Design review of a minibinder against a Pleurocapsa relaxase domain protein

The target was a relaxase/mobilization nuclease domain-containing protein from an unclassified Pleurocapsa, or possibly one domain of it: MIGKITTGSCFRGLVDYLLDSNKMPQIVDTNLAGGDRNTMTWELNTCASQRPSTKKPVKHISVGFAPNDGELNSETIEEIAIAIIGELGYDNNQYLVVRHDRVDPKHDRNHEHDHFHILINMINLEGKG

The starting design was a minibinder of 63 residues: MSEKEKIEIILEYLLKKFSDKEAKKFVERALEWLENGNISKAKILMELLILMIERGEKIDPNQ

Structure prediction before any mutation:
Amino acid sequence: MIGKITTGSCFRGLVDYLLDSNKMPQIVDTNLAGGDRNTMTWELNTCASQRPSTKKPVKHISVGFAPNDGELNSETIEEIAIAIIGELGYDNNQYLVVRHDRVDPKHDRNHEHDHFHILINMINLEGKG
Amino acid sequence: MSEKEKIEIILEYLLKKFSDKEAKKFVERALEWLENGNISKAKILMELLILMIERGEKIDPNQ
């Protein structure tokens, strides 16, 4: 089910992408306390600043569904995302899980239904990557 | 004393220590997570708040 894993240097860019209103974002789960993209970005950057030598602290996991899987509810997506976070060893790291939905059910892009994303800060609060 | 009780004591101390309104909202969020059984989320947020104190920082999303 995992479609793609990438790393990056810019939390703001990924947070803005995930929460772009044009993508119909739904926050499935997070351990960030901020109520908006700016505060969430601040939390992520503050934590990552503990280890400035890590130039790419952003991990982005894009997860797709097969066309015949049907639509999964948010509880199932949460369970899958938390399992992925644990399997990768990020149980003590900041994360944000967002799903993106279609606006028009008649335009089903089944081959593009990789529709939830996990943002992970690879730096935890003990300053490890 | 349980891990939940230890975290709660620290969060209650932090709530009294912070005068900044935004930092208090974070402490209150951590307490809500703790009450709902999300001990790990509360602990991570508590550690972020402790880091803020160590650095003399405040929450500034426009910085």

The site combined a target helix carrying N38, T39, W42, E43, T46, C47, S49 and Q50 with strand residues D29 and T30 and loop residues including N31, A33, N92 and L125. All structures and binding effects here were computed rather than measured, and they may be mistaken.

The binder's second helix laid F26, R29 and W33 around target A33. Its third helix ran from K41, beside target D29, to R55, beside target S49, and the following loop placed I59 against target W42 and P61 against target N38 and T39. Each step changed the best design so far, called the parent.

Step 1 made F26L and I59E, and this form was predicted to bind far worse than the parent. Binder F26 had rested against target A33, G34, T39 and E43, and I59 against target W42, but the variant could not be placed reliably on the target. Losing an aromatic ring and putting a charge beside tryptophan could each have weakened nonpolar packing, and their effects were not separated.

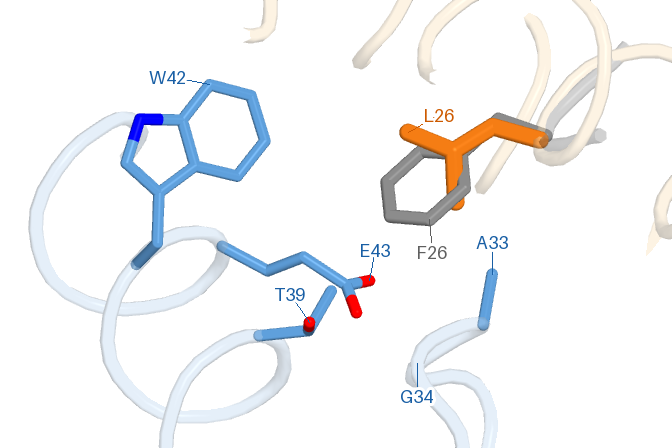
F26L beside target A33, G34, T39, W42 and E43, with the old side chain in gray, the new one in orange and the target's residues in blue. The close-ups each come from a single predicted structure, whose polar contacts are dashed; only those that persist from model to model count as bonds in the text.

Step 2 introduced L48F and D60N, and the parent was outperformed in predicted binding. Binder L48 had met target E43, T46 and L125. Phenylalanine kept these partners and also reached target W42 and C47, which suggested that the ring filled space that leucine had left open. Binder position 60 only grazed target W42 in either form. The contacts pointed toward F48, although this step alone could not assign the credit. Both changes were carried forward.

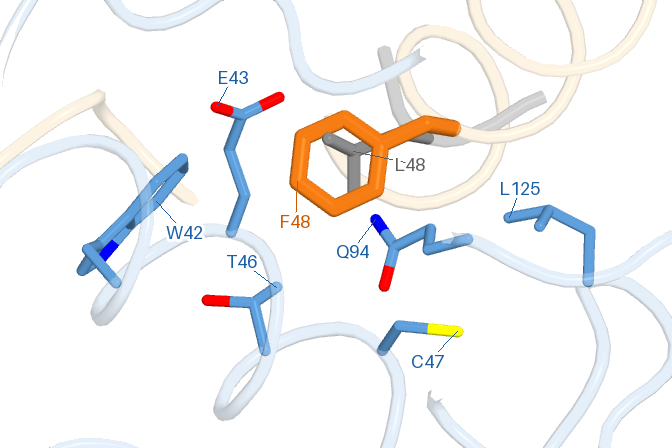
L48F among target W42, E43, T46, C47, Q94 and L125.

Step 3 combined L45F, L51M and N60S, and predicted binding moved sharply downward. Binder residue 45 stayed on target A33, M51 added target T46 to the existing contact with Q50, and S60 remained at the edge of target W42. Other binder residues also gained contacts, so the contacts did not explain the loss. The parent was kept.

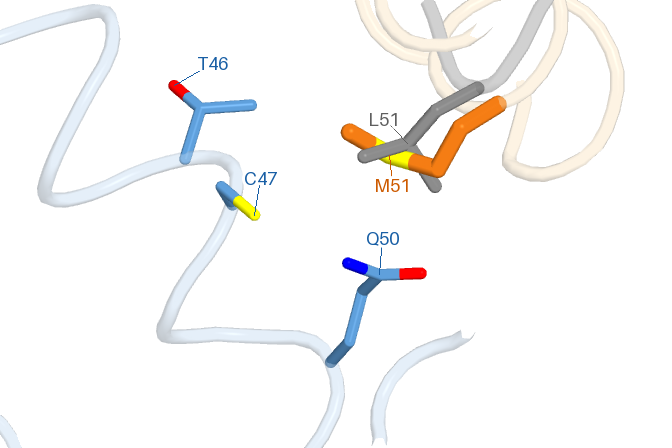
L51M near target T46, C47 and Q50.

With L51W in place in step 4, the binder was expected to hold the target far less well. Tryptophan reached target T46 as well as Q50, while binder E47 lost its packing against target L125. The large ring may have shifted how the third helix sat, gaining local contact at the expense of the overall fit. The change was dropped.

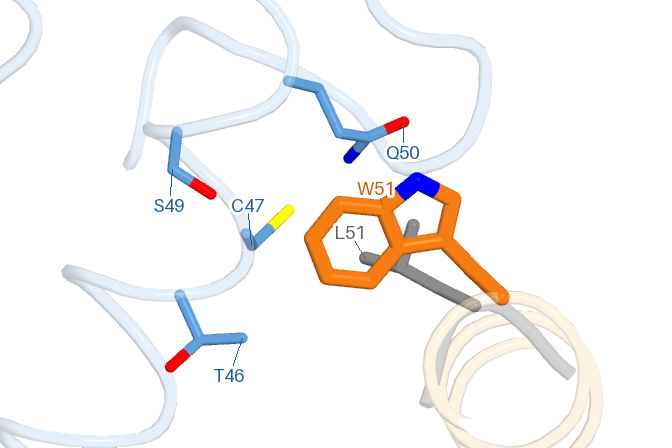
L51W alongside target T46, C47, S49 and Q50.

Step 5 made K41R, I44N and R55E, a form that performed far worse than the parent in the predictions. Binder K41 had formed a salt bridge with target D29, hydrogen bonded to the backbone of T30 and leaned on N31. Binder I44 had covered target N92 and L125, and R55 had hydrogen bonded to target S49. No dependable bound arrangement emerged for the variant. Altered charge geometry, lost hydrophobic surface and charge reversal were all possible causes, and none of the changes was kept.

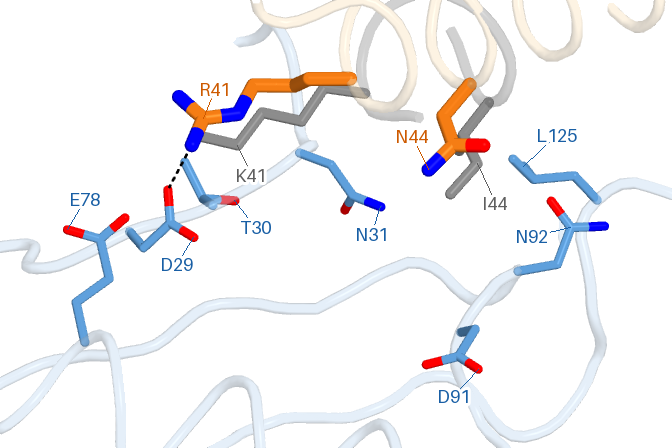
K41R and I44N with target D29, T30, N31, N92 and L125.

Step 6 tried N60V, which left the parent as by far the better predicted binder. Both side chains only brushed target W42, but neighboring binder P61 lost contact with target T39. Valine branches close to the backbone and tolerates fewer loop conformations than asparagine, so the cost may have come through the shape of the loop. N60 stayed.

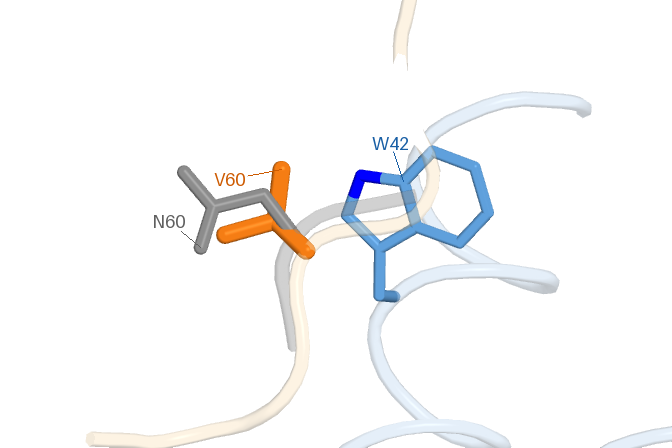
N60V next to target W42.

Step 7 made K58I, and computed binding fell steeply. Neither lysine nor isoleucine made more than marginal contact with target W42, and the only other difference was that binder R29 settled against target A33. These contacts offered no explanation, and K58 was retained.

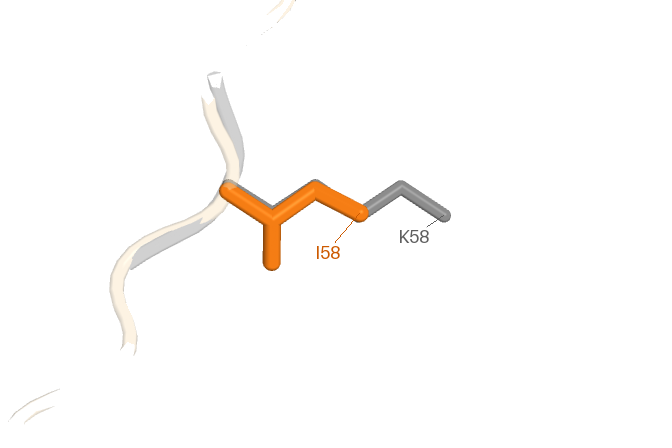
K58I on the binder, with no target residue close enough to be drawn.

With P61Y in step 8, the binder was predicted to bind less well. Proline had sat against target N38 and T39, whereas tyrosine found no lasting partner. The compact proline ring, which also restrains the backbone, probably helped hold the loop against this end of the target helix. The parent stood.

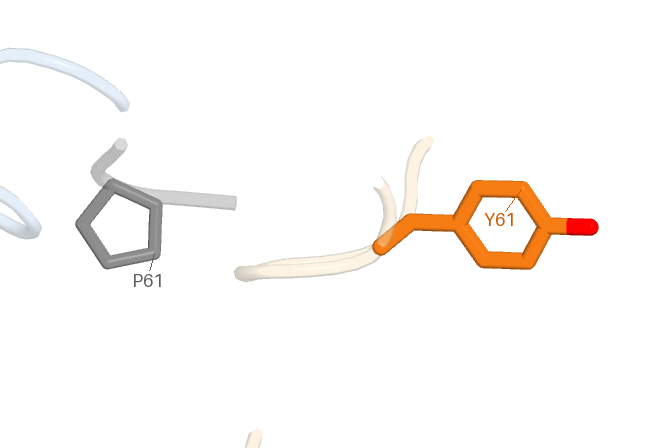
P61Y with the old binder laid onto the new pose and no target residue near enough to be drawn.

Step 9 paired I44T with F48V, and this form was modelled as binding far worse than the parent. Binder T44 kept target L125 but lost N92. V48 gave up the ring's packing against target W42, E43, T46 and C47, and merely skimmed Q94 and L125. A gap in the middle of the interface was a likely cause, though the pair did not isolate it. The variant was set aside.

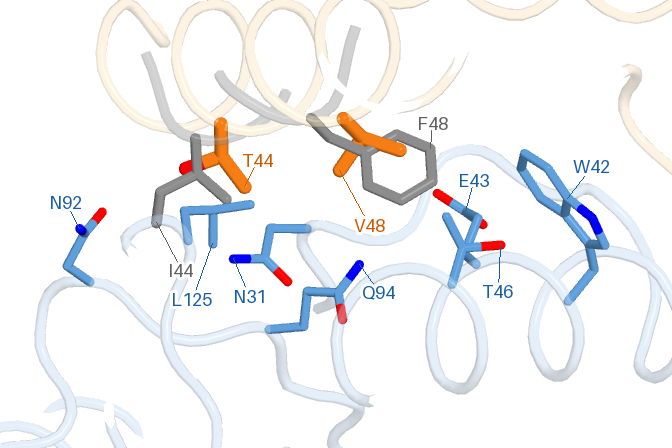
F48V and I44T among target N31, W42, E43, T46, N92, Q94 and L125.

Step 10 introduced L51Y, and the parent remained the better predicted binder. Tyrosine kept target Q50, added T46 and hydrogen bonded to S49. Meanwhile binder R55 lost its own hydrogen bond to target S49, and binder I44 came away from target L125. The new hydrogen bond thus replaced an existing one, and as with tryptophan, extra bulk here seemed to disturb packing farther along the helix. L51 stayed.

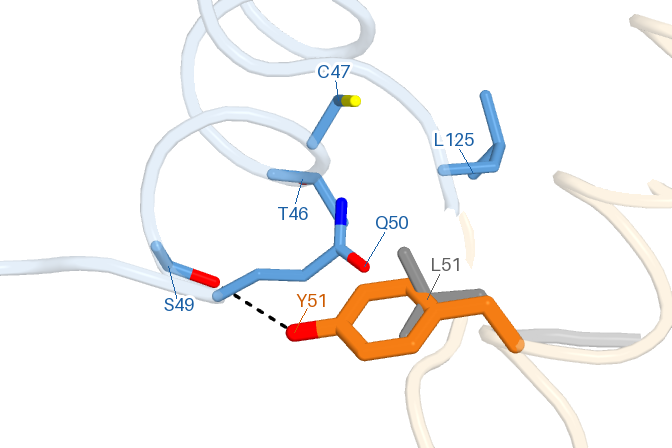
L51Y with target T46, C47, S49, Q50 and L125.

Step 11 made K58F, and the predicted effect on binding was strongly downward. The ring packed against target W42, which lysine had hardly reached, and binder F26 also gained contact with it, while binder P61 lost target T39. Since isoleucine and phenylalanine had both fared badly, the loop may have needed a flexible, charged residue here to keep its shape. The change was discarded.

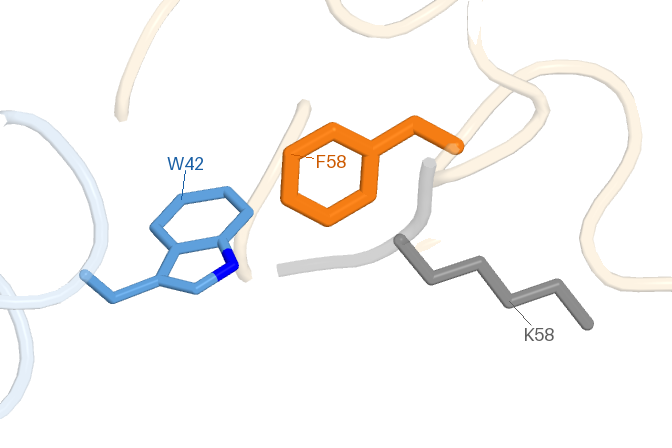
K58F beside target W42.

With I44T alone in step 12, the binder was expected to bind the target better. Threonine preserved the packing against target L125 and turned the contact with N92 into a hydrogen bond, and binder E47 gained a hydrogen bond to the same asparagine. A small side chain bearing both a methyl and a hydroxyl appeared to suit this partly polar patch. T44 was carried forward, and its result implicated F48V in the loss at step 9.

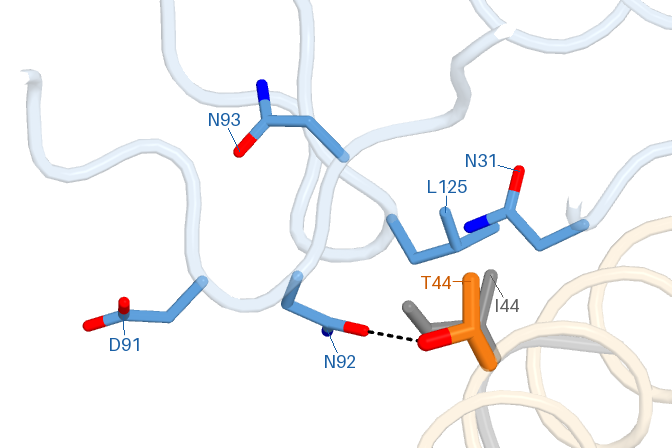
I44T among target N31, D91, N92, N93 and L125.

Step 13 combined L51F and P61G, and the predictions put this form far below the parent. Binder F51 touched target T46 as well as Q50, while G61 kept only faint contact with target N38 and T39. Binder R55 lost its packing on target S49, although binder N60 gained packing on target W42 and the backbone of binder Q63 hydrogen bonded to target R12. Earlier steps gave reason to suspect both the aromatic ring and the missing proline, and neither change was kept.

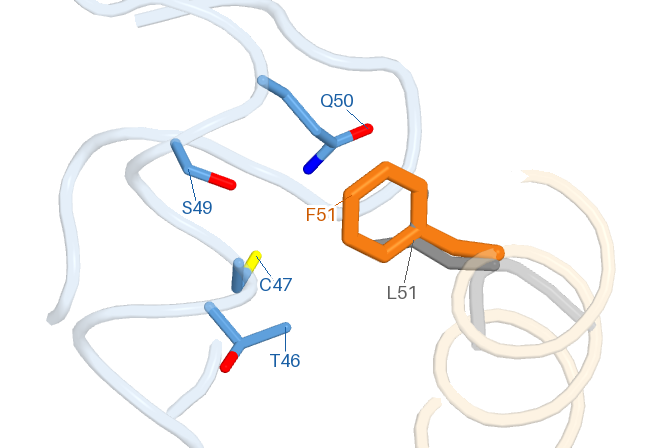
L51F near target T46, C47, S49 and Q50.

Step 14 made T44M and N60W, leaving the parent much the stronger predicted binder. Methionine spread over target N31, N92, N93 and L125, and tryptophan lay against target W42. However, the hydrogen bonds from binder positions 44 and 47 to target N92 disappeared, and binder F48 lost target C47. The added surface apparently did not make up for these losses, though a bulky residue in the loop could also have contributed. The parent was unchanged.

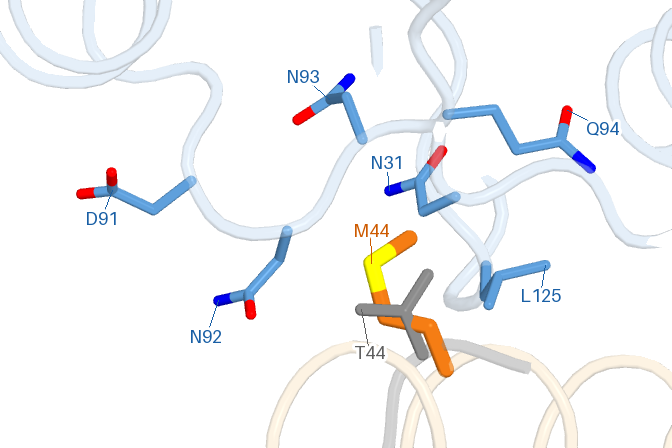
T44M with target N31, D91, N92, N93, Q94 and L125.

Step 15 brought in A23S, K25Q and E57I, and predicted binding moved upward. Binder positions 23 and 25 had no consistent target contact before or after. Binder E57 had scarcely met target W42 and T46, whereas isoleucine packed against both, offering nonpolar surface to the indole ring and the threonine methyl. The gain came even though binder R55 lost its contacts with target S49. E57I was the most visible explanation but was not tested alone, and all three changes were carried forward.

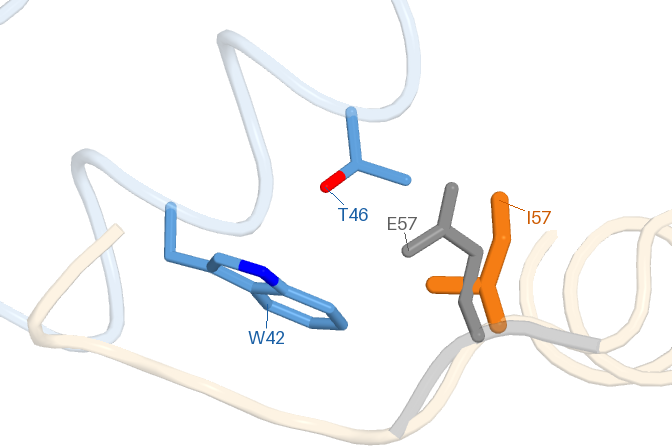
E57I beside target W42 and T46.

With F48L in step 16, the binder was computed to bind more weakly. Leucine retained target E43, T46 and L125 but no longer reached W42 or C47, and binder E47 lost its hydrogen bond to target N92. Because N60 was still present, this reversal isolated the value of the ring introduced in step 2. F48 was retained.

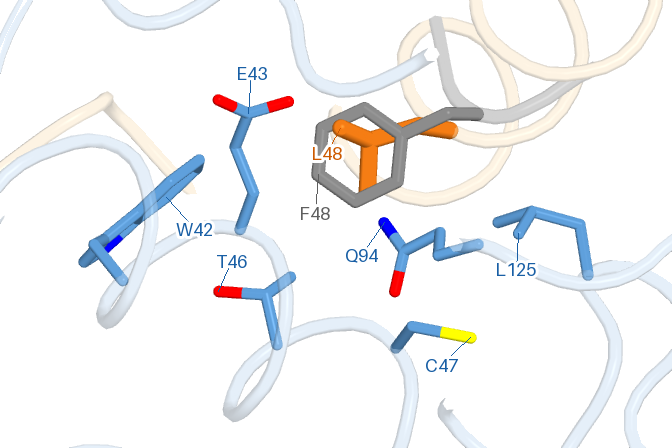
F48L among target W42, E43, T46, C47, Q94 and L125.

Step 17 made F26W, R29E and L51S, and this form was predicted to perform far worse than the parent. Binder F26 had lain against target A33, T39 and E43, R29 against target A33, and L51 against target Q50. The variant had no trustworthy placement on the target. Crowding by tryptophan, a reversed charge and lost leucine packing were each plausible causes, and the set was dropped.

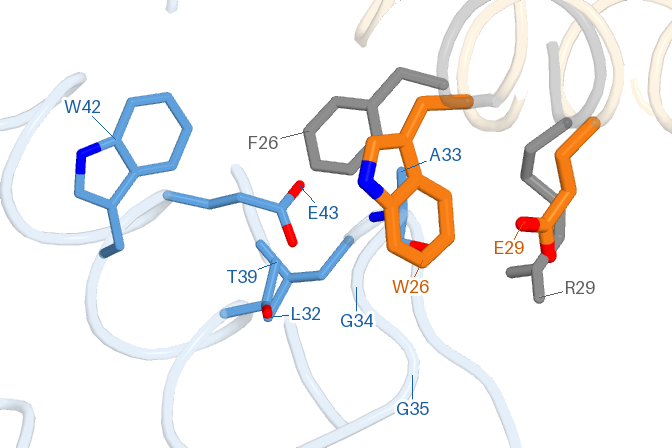
F26W and R29E near target A33, G34, T39, W42 and E43, with the variant laid onto the earlier design's pose.

Step 18 paired W33L with S40H, and the parent kept the advantage in predicted binding. Binder H40 hydrogen bonded to the backbone of target D91, a residue serine had only grazed. L33, however, lost the tryptophan's contact with target N31, binder K41 also left N31, and binder R29 left target A33. The tryptophan may have supported this whole edge of the interface, although it was not changed alone. Neither change was adopted.

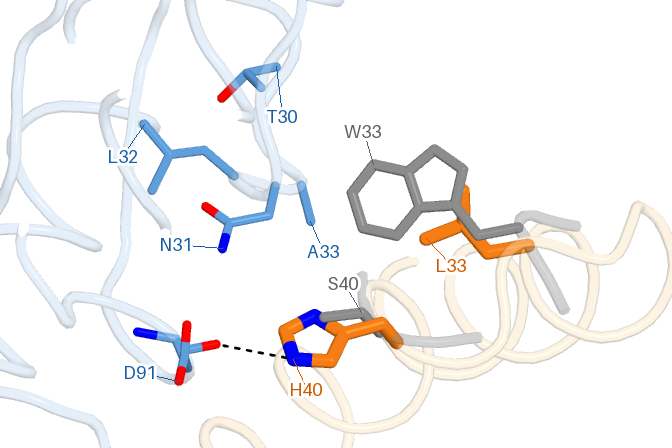
W33L and S40H with target T30, N31, L32, A33 and D91.

Step 19 combined K41Y, I59M and N60V, and predicted binding dropped sharply, with no reliable bound arrangement. Tyrosine could not reproduce the salt bridge from binder K41 to target D29. In the parent, I59 had packed against target W42 and the backbone of N60 had hydrogen bonded to it. N60V had already been costly alone, so the loss could not be pinned on the salt bridge. The parent was kept.

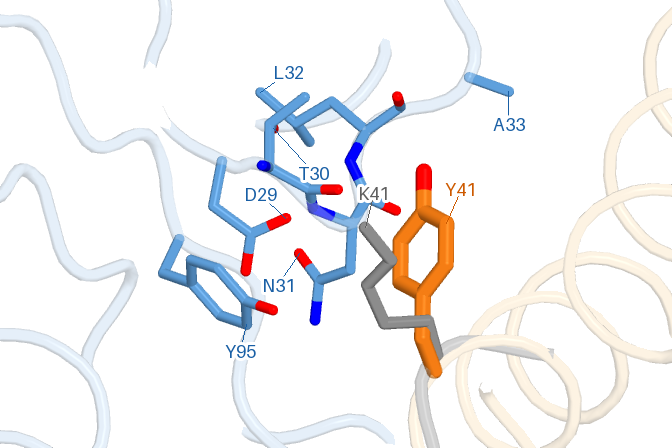
K41Y near target D29, T30, N31 and Y95, with the variant laid onto the earlier design's pose.

The best design overall came from step 15. It carried A23S, K25Q, I44T, L48F, E57I and D60N, and was predicted to bind far better than the start, with a confidently modelled interface: MSEKEKIEIILEYLLKKFSDKESKQFVERALEWLENGNISKAKTLMEFLILMIERGIKINPNQ

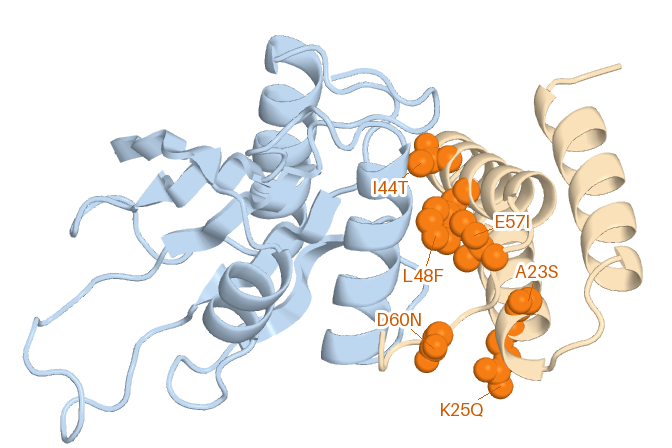
The whole final complex, with the target in pale blue, the binder in pale orange and the side chains that differ from the start as orange spheres.

The predictions favored a binder with a hydrophobic center and well-placed polar groups beside it. The clearest preferences were phenylalanine at binder position 48, spanning target W42, E43, T46, C47 and L125, and threonine at 44, hydrogen bonding to target N92 alongside binder E47. Nonpolar M52, I57 and I59 on the binder covered target W42. Binder F26, R29, W33 and L45 lined the target loop from N31 to A33, and binder K41 supplied a positive charge for target D29. Support for these surrounding positions came only from contacts and combined changes.

The predictions also favored keeping leucine at binder position 51 and K58, N60 and P61 in the binder's loop. They went against smaller side chains at 48, aromatic rings at 51, hydrophobic replacements at 58 or 60, and removal of the proline. Added contact alone was a poor guide, since several bulkier variants touched more of the target and were still predicted to bind worse.